A helical surface that mixes exposed aromatic rings with long, charged side chains poses a double problem for a binder: it must cover the greasy parts while leaving the charges either paired or in water. That is the problem at this site on large ribosomal subunit protein uL29 from Ruegeria pomeroyi.

The target sequence used here is: MNAQELRNKTPDQLREDLVTLKKEAFNLRFQQATGQLENNARIRTVRRDVARVMTVLNEKAAEAAN

The starting design, a helical minibinder of 80 residues, is: ETFEELKEKLKKKKREVSKLPDEKAKSVLLESYEEVMKEVDAAEDDEYLKEIVMELMEVLIKNMEKYMEIVKKEKEEENQ

Predicted structure:
Amino acid sequence: MNAQELRNKTPDQLREDLVTLKKEAFNLRFQQATGQLENNARIRTVRRDVARVMTVLNEKAAEAAN
Amino acid sequence: ETFEELKEKLKKKKREVSKLPDEKAKSVLLESYEEVMKEVDAAEDDEYLKEIVMELMEVLIKNMEKYMEIVKKEKEEENQ
């Protein structure tokens, strides 16, 4: 995901994306800790995407407060 | 299950996990618990967020249950 595509989404769409990403992050971290994870690069990608979605949500919340 | 019922179930599972051996998986589950509880606290005044956070709680509960089952199987294998 890139930030421009995320800024075109509604807050509700972004919250749905965030939940999906956080669910995947929890599963990946658990799989890594139990030795079941084969793709460690996905953990970094998901963490980055979570941070980007949260940043855009905070930006939109600040704009709505204006 | 309601938001409050899932919250109490998650707290109960966290207490159960806390009694298990100190391994990487336990630490990861407890760290995830703290992250989810921050979302739970933020959602208490927002019914839409409550529904979203319930999904996070369900995933974490399932992962905690899986870890408890792994520990149980390891004990059973030692007794065979």
């Amino acid at each position: 995901m890139n930030a421009q595509e995320l800024r075109n989404k509604t807050p509700d769409q972004l919250r749905e994306d965030l939940v999906t990403l956080k669910k995947e992050a929890f599963n990946l971290r658990f799989q890594q800790a139990t030795g079941q994870l084969e793709n460690n690069a996905r953990i970094r990608t998901v963490r980055r995407d979570v941070a980007r979605v949260m940043t855009v949500l905070n930006e939109k919340a600040a704009e709505a407060a204006n | 299950e309601t938001f409050e019922e899932l919250k109490e179930k998650l707290k109960k599972k966290k207490r159960e996990v806390s009694k298990l051996p100190d391994e990487k998986a336990k630490s990861v589950l407890l760290e995830s618990y703290e992250e989810v509880m921050k979302e739970v606290d933020a959602a208490e005044d927002d019914e839409y967020l409550k529904e979203i956070v319930m999904e996070l709680m369900e995933v974490l509960i399932k992962n905690m249950e899986k870890y408890m089952e792994i520990v149980k199987k390891e004990k059973e294998e030692e007794n065979q």

Every structure and every change in binding below is computed, not measured.

The binder meets the target with its second and third helices. Helix 2 lies against target F26, R29, F30 and A33, and helix 3 runs from target D12 past K23 to F30. Binder E35, E39 and E55 form salt bridges with target R29, K22 and K23, respectively. Substitutions always refer to the binder, and each candidate is made from and compared with the working design, the best one so far.

The first candidate combines Y48H, E55I and L56F in helix 3, and predicted binding is weaker. Originally, binder Y48 rests on target D12 and R15, E55 pairs with target K23, and L56 sits among target K22, K23 and F26. The new binder cannot be placed reliably on the target, so there are no new contacts to read. Losing a charge pair while crowding its neighbor is one possible cause.

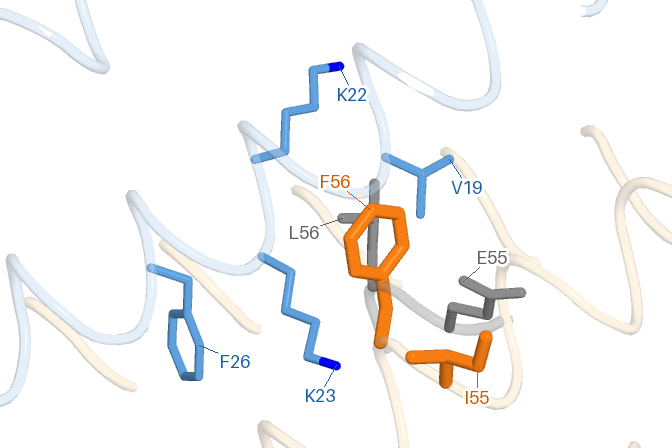
L56F and E55I near target V19, K22, K23 and F26, with old side chains in gray, new ones in orange and target residues in blue. Here and below, any dashes link polar atoms that lie close in one sampled model; the text follows the consensus of the predictions, so the two can differ.

Y48F alone leaves the prediction about where it was. Without its hydroxyl, the ring still lies on target D12 but exchanges target R15 for E16, while binder L49 picks up target R15. This looks like an even trade, and the starting design is retained.

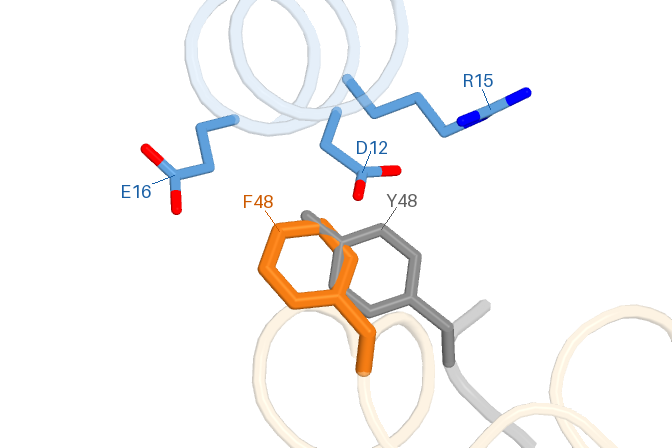
Y48F beside target D12, R15 and E16.

K24F, in helix 2, makes no appreciable difference to predicted binding. Both lysine and phenylalanine lean on target A33 at one end of the interface. An alanine offers only a methyl group, so a ring probably has little extra surface to bury.

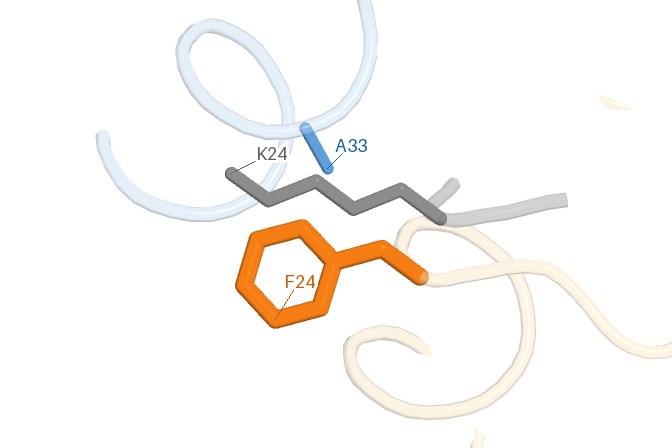
K24F next to target A33.

Pairing S32W with E55F gives a candidate level with the working design in the prediction. The helix 2 serine touches target F26, and tryptophan extends that contact to target N27. At binder position 55, however, phenylalanine only grazes target K23, and the salt bridge from binder E35 to target R29 also disappears. Added packing may be offsetting lost charge pairs.

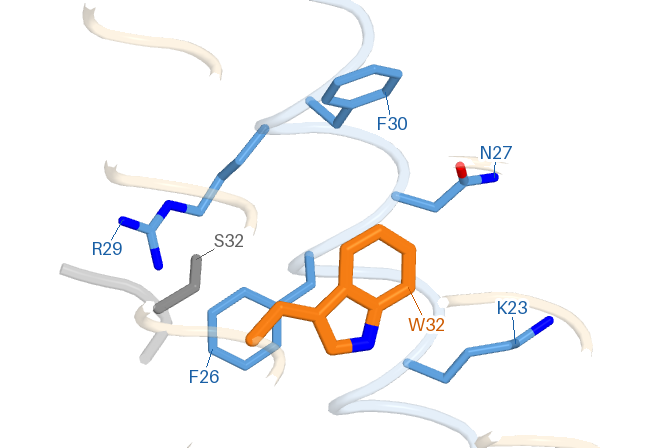
S32W among target K23, F26, N27, R29 and F30.

The helix 2 substitutions A25K, V28G and S32Q together bring a predicted loss. The new lysine reaches target T34 as well as A33, and the glutamine lies on target R29, whereas serine lay on target F26. Valine covered target R29 and A33, but glycine hardly reaches the arginine. Glycine removes packing surface and tends to destabilize helices, which makes it a reasonable suspect, though it is not tested alone.

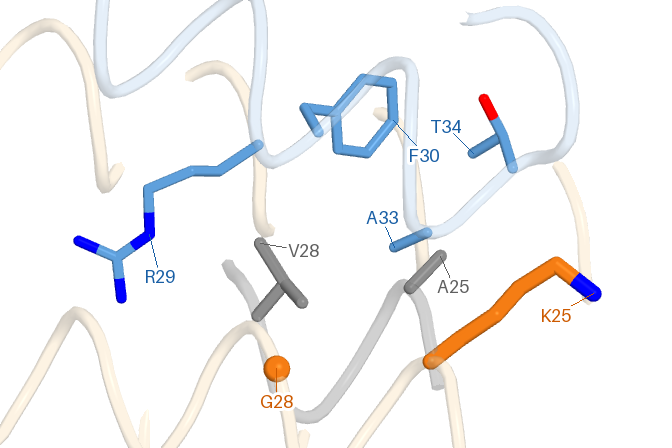
A25K and V28G facing target R29, F30, A33 and T34.

With A25Q, the modelled interaction is essentially unchanged. Alanine touches only target A33, while glutamine spreads over target F30, A33 and T34, and binder K24 lets go of target A33. A wider footprint for one side chain need not improve the whole interface. The working design is still the starting one.

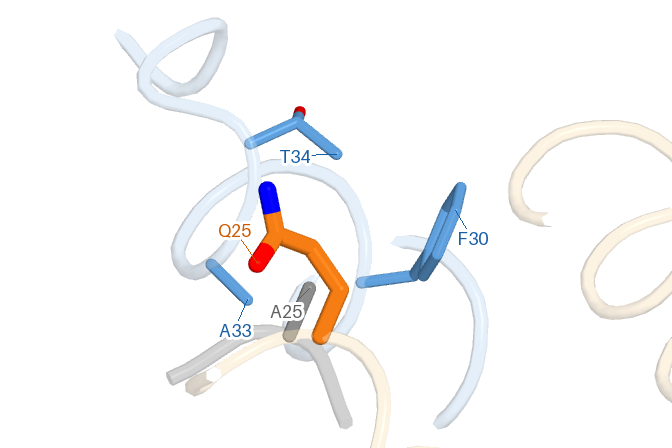
A25Q alongside target F30, A33 and T34.

A candidate carrying F3Y and S32Q comes out ahead in the prediction. Binder position 3, in helix 1, has no lasting contact with the target as either residue. Glutamine at binder position 32 keeps the serine's contact with target F26 and adds a hydrogen bond to that residue's backbone. Its methylene groups can lie along a ring while its amide finds a polar partner, a plausible source of the gain, although F3Y could contribute through the fold. Both substitutions enter the working design.

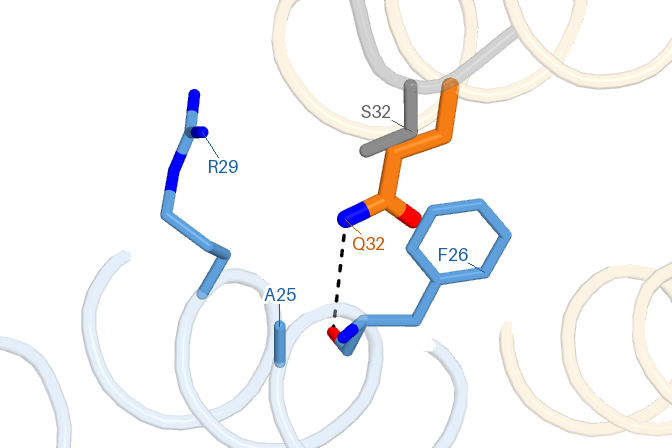
S32Q with target A25, F26 and R29.

When E31L and Q32M are introduced, the modelled interaction gets weaker. In the working design, binder E31 forms a salt bridge with target R29, which leucine merely brushes. Methionine lies against target F26 and R29 but cannot replace the glutamine's backbone hydrogen bond. Both changes trade a polar interaction for nonpolar surface, and either could be responsible.

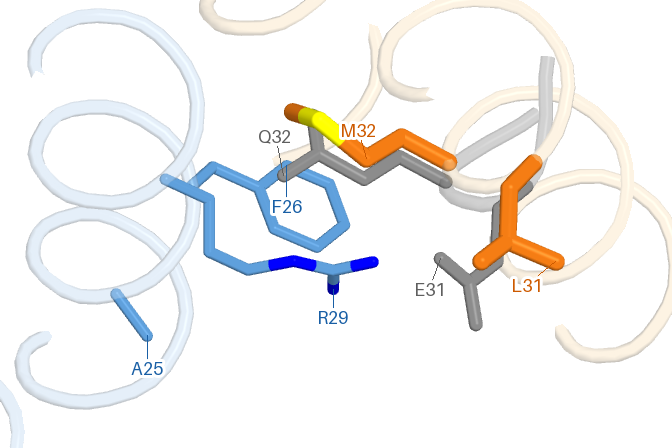
Q32M and E31L near target A25, F26 and R29.

Y48F, now made alongside Y3 and Q32 in the binder, yields a predicted gain. Here the tyrosine touches target D12 and R15 and hydrogen bonds to the D12 backbone. Phenylalanine gives up that bond and settles on target R15 and L18, so removing the hydroxyl may free the ring to find a greasier partner. The same substitution was neutral in the starting design, where it did not reach this leucine, a reminder that outcomes depend on context. F48 is carried forward.

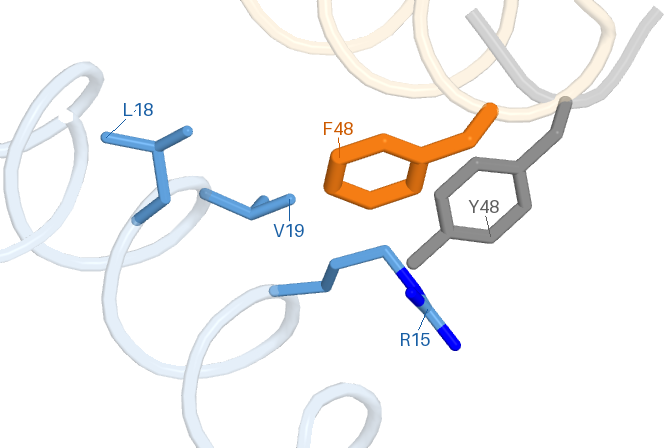
Y48F beside target R15, L18 and V19, with the old binder laid onto the new pose.

The combination of K24E, E31D and Y67F is inferior by the score. Binder position 24 stays on target A33, and position 67 in helix 3 stays on target F30, while the shorter aspartate loses what is now only a glancing contact with target R29. Elsewhere, binder A25 and V28 leave target A33. That loosening may matter, but it cannot be assigned to one substitution.

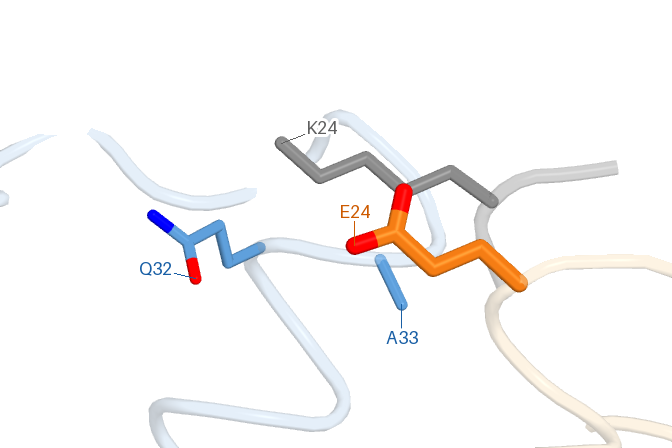
K24E next to the target's Q32 and A33.

K24E, A25P and K62G together produce neither a predicted gain nor a loss. Glutamate keeps the lysine's contact with target A33, and proline adds target T34 to the alanine's contact with that same residue. Binder position 62 makes no steady contact before or after. Proline and glycine often disturb helices, and the contacts do not explain why they are tolerated here. None of these changes is kept.

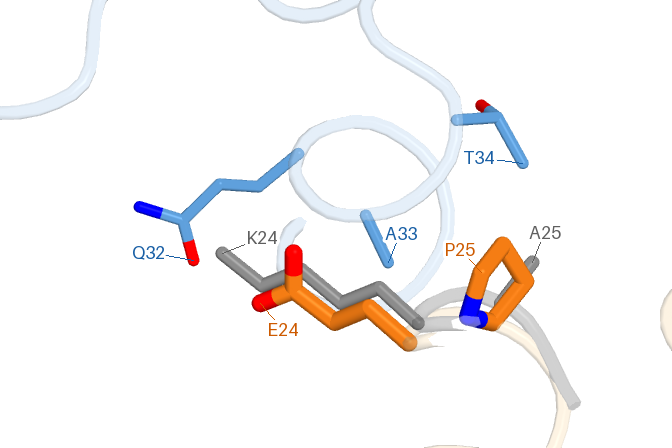
A25P and K24E near the target's Q32, A33 and T34.

F48K ties, roughly, with the working design in the prediction. Lysine loses target L18 and brings a positive charge close to target R15, yet still lies along that arginine. New contacts from binder I52 to target R15 and from binder V59 to target F26 may compensate. A ring is apparently not essential here, though F48 stays.

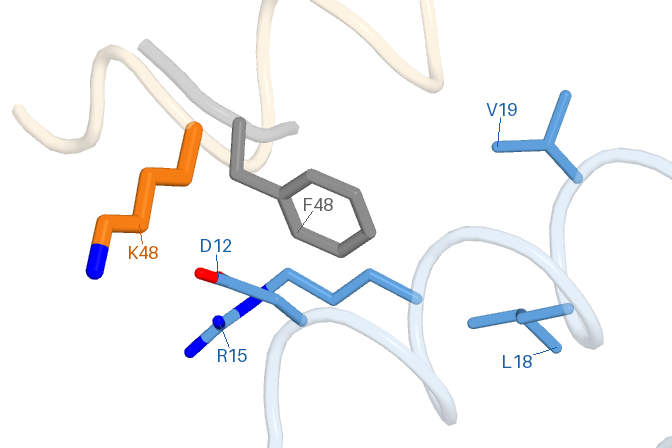
F48K among target D12, R15, L18 and V19.

After K7L, in helix 1, predicted binding is weaker. Neither side chain has a persistent contact with the target. Farther away, binder K24 loses target A33, while binder V59 and I70 gain target F26 and T34, respectively. These shifts offer no clear explanation, and an indirect effect on the binder's own helices is only a guess.

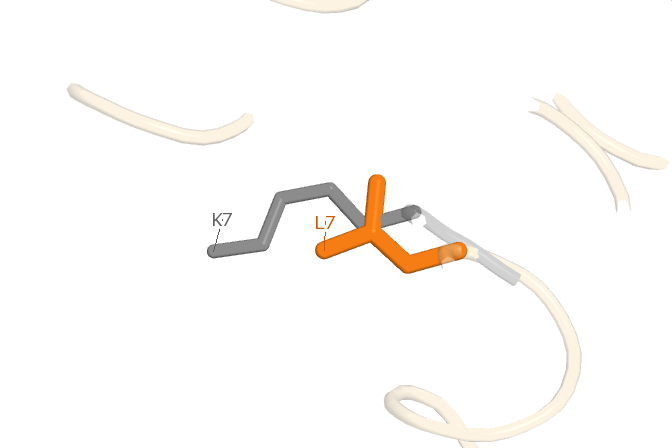
K7L on the binder, with no target residue close enough to be drawn.

The candidate with I52W and E55Q comes out behind in the prediction. Tryptophan keeps the isoleucine's contact with target L18 and adds target V19. Glutamine still touches target V19 but loses both the glutamate's packing and its salt bridge with target K23. A neutral amide cannot balance a lysine's charge, and the extra bulk may fail to compensate or may itself fit poorly.

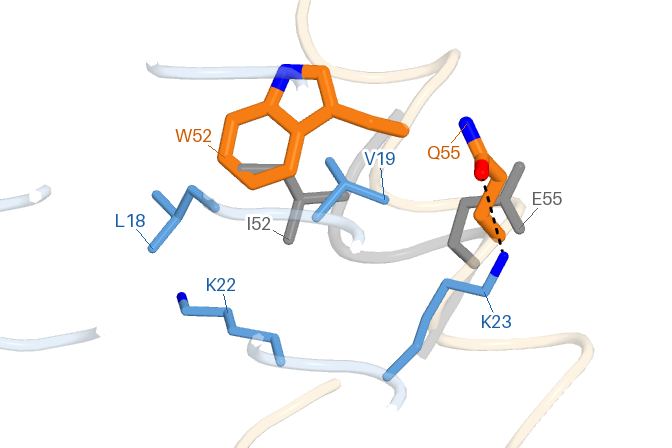
I52W and E55Q facing target L18, V19, K22 and K23.

K24L with V59K results in a predicted loss. Leucine stays on target A33, as lysine did. In helix 3, the new lysine keeps the valine's contact with target K23 and gains a hydrogen bond to target N27, but binder E55 no longer nestles against target V19 and K23. One reading is that a positive charge beside a target lysine costs more than the hydrogen bond returns.

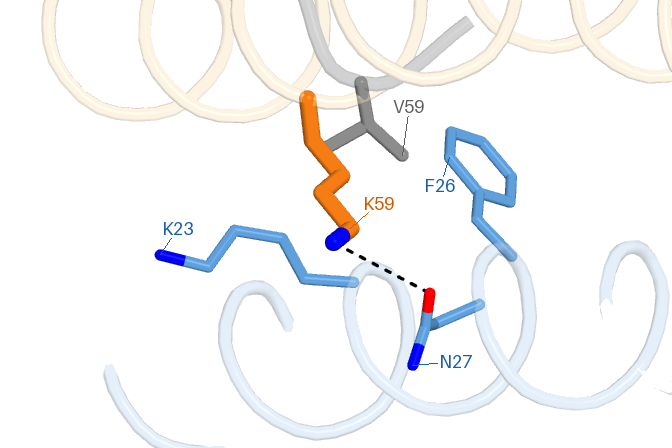
V59K near target K23, F26 and N27.

With V28W, E39S and L60W, the modelled interaction gets far weaker. In the working design, binder V28 fits against target R29 and A33, E39 pairs with target K22, and binder L60 has no regular target contact. The candidate has no trustworthy bound arrangement. Two large indole rings might disrupt the interface or the binder's core just as a salt bridge is removed, but these effects cannot be separated.

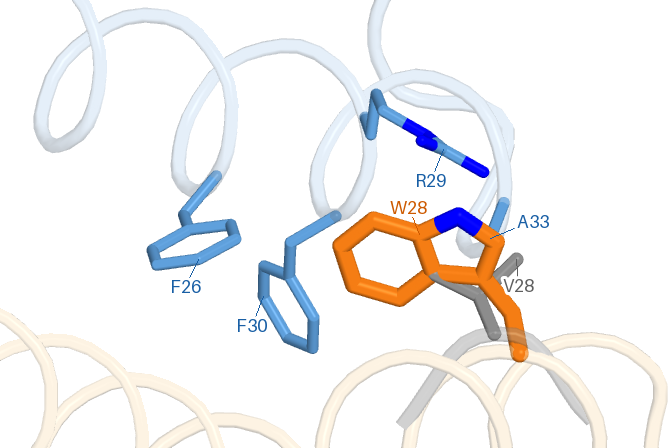
V28W with target F26, R29, F30 and A33.

E31D plus Q32V proves inferior by the score. Aspartate forms a salt bridge with target R29, which the glutamate only skimmed. Valine keeps contact with target F26 but cannot hydrogen bond to its backbone through the side chain, and binder A25 and V28 again leave target A33. As with methionine, the loss of the amide accompanies a predicted loss, although binder position 31 changes in both cases.

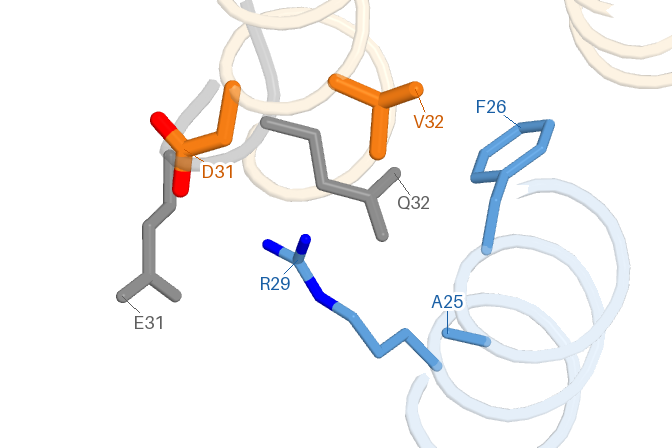
Q32V and E31D beside target A25, F26 and R29.

For the candidate with D45G, E51R and I52L, predicted binding is stronger. Binder position 45, in a loop, has no stable target contact in either form. Binder E51 has none either, but arginine there forms a salt bridge with target E16. Leucine lies on target V19 and K22, whereas isoleucine touched target L18. The charge pair and the repacking are both plausible contributors, and all three substitutions are kept.

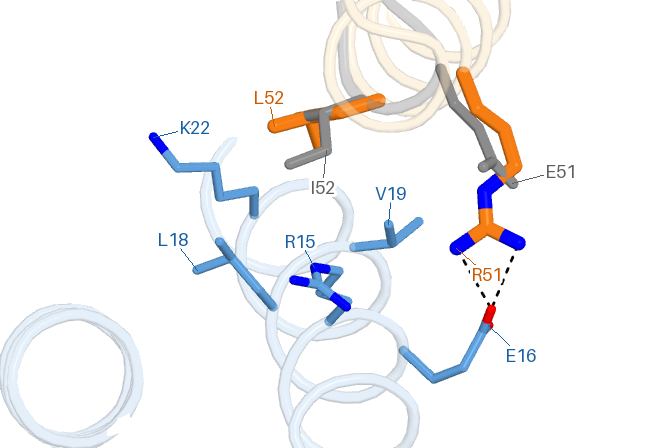
I52L and E51R among target R15, E16, L18, V19 and K22.

This candidate is the best overall. It carries F3Y, S32Q, D45G, Y48F, E51R and I52L, comes out far ahead of the start in the prediction, and has a confidently modelled interface.

Its sequence is: ETYEELKEKLKKKKREVSKLPDEKAKSVLLEQYEEVMKEVDAAEGDEFLKRLVMELMEVLIKNMEKYMEIVKKEKEEENQ

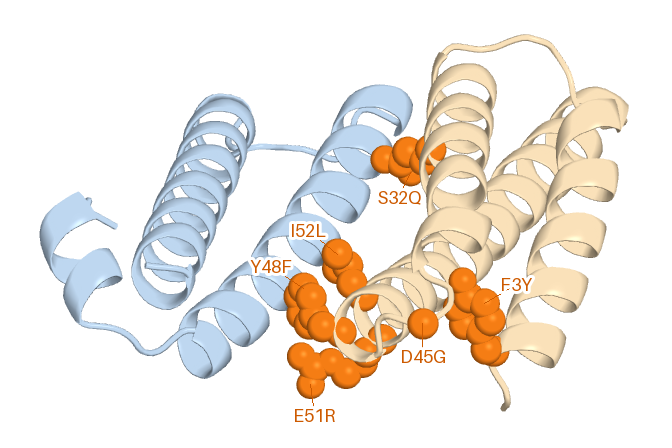
The whole final complex, with the target in pale blue, the binder in pale orange and the side chains that differ from the start as orange spheres.

The predictions favor a binder that surrounds the target's exposed phenylalanines with packing side chains. Binder Q32, E35, V36 and L56 cover target F26, while binder L29, N63, K66 and Y67 cover target F30. Amides suit this region, with binder Q32 hydrogen bonding to the target F26 backbone and binder N63 to target N27. At one end, binder V28 supplies compact packing on target R29 and A33, and binder positions 24 and 25 accept varied side chains.

Along helix 3, the predictions favor nonpolar groups flanked by complementary charges. Binder F48 lies on target R15, L18 and V19, though lysine serves about as well, binder L52 on target V19 and K22, and binder V59 on target K23. A positive side chain at binder position 51 meets target E16, and a negative one at position 55 meets target K23.

What to avoid is less certain, because most predicted losses involve several substitutions. They argue against replacing binder Q32 with methionine or valine, putting glycine or tryptophan at 28, placing lysine at 59, or enlarging 52 or 56 while removing the charge at 55. Even a binder position away from the target, such as K7, cannot be assumed free to change.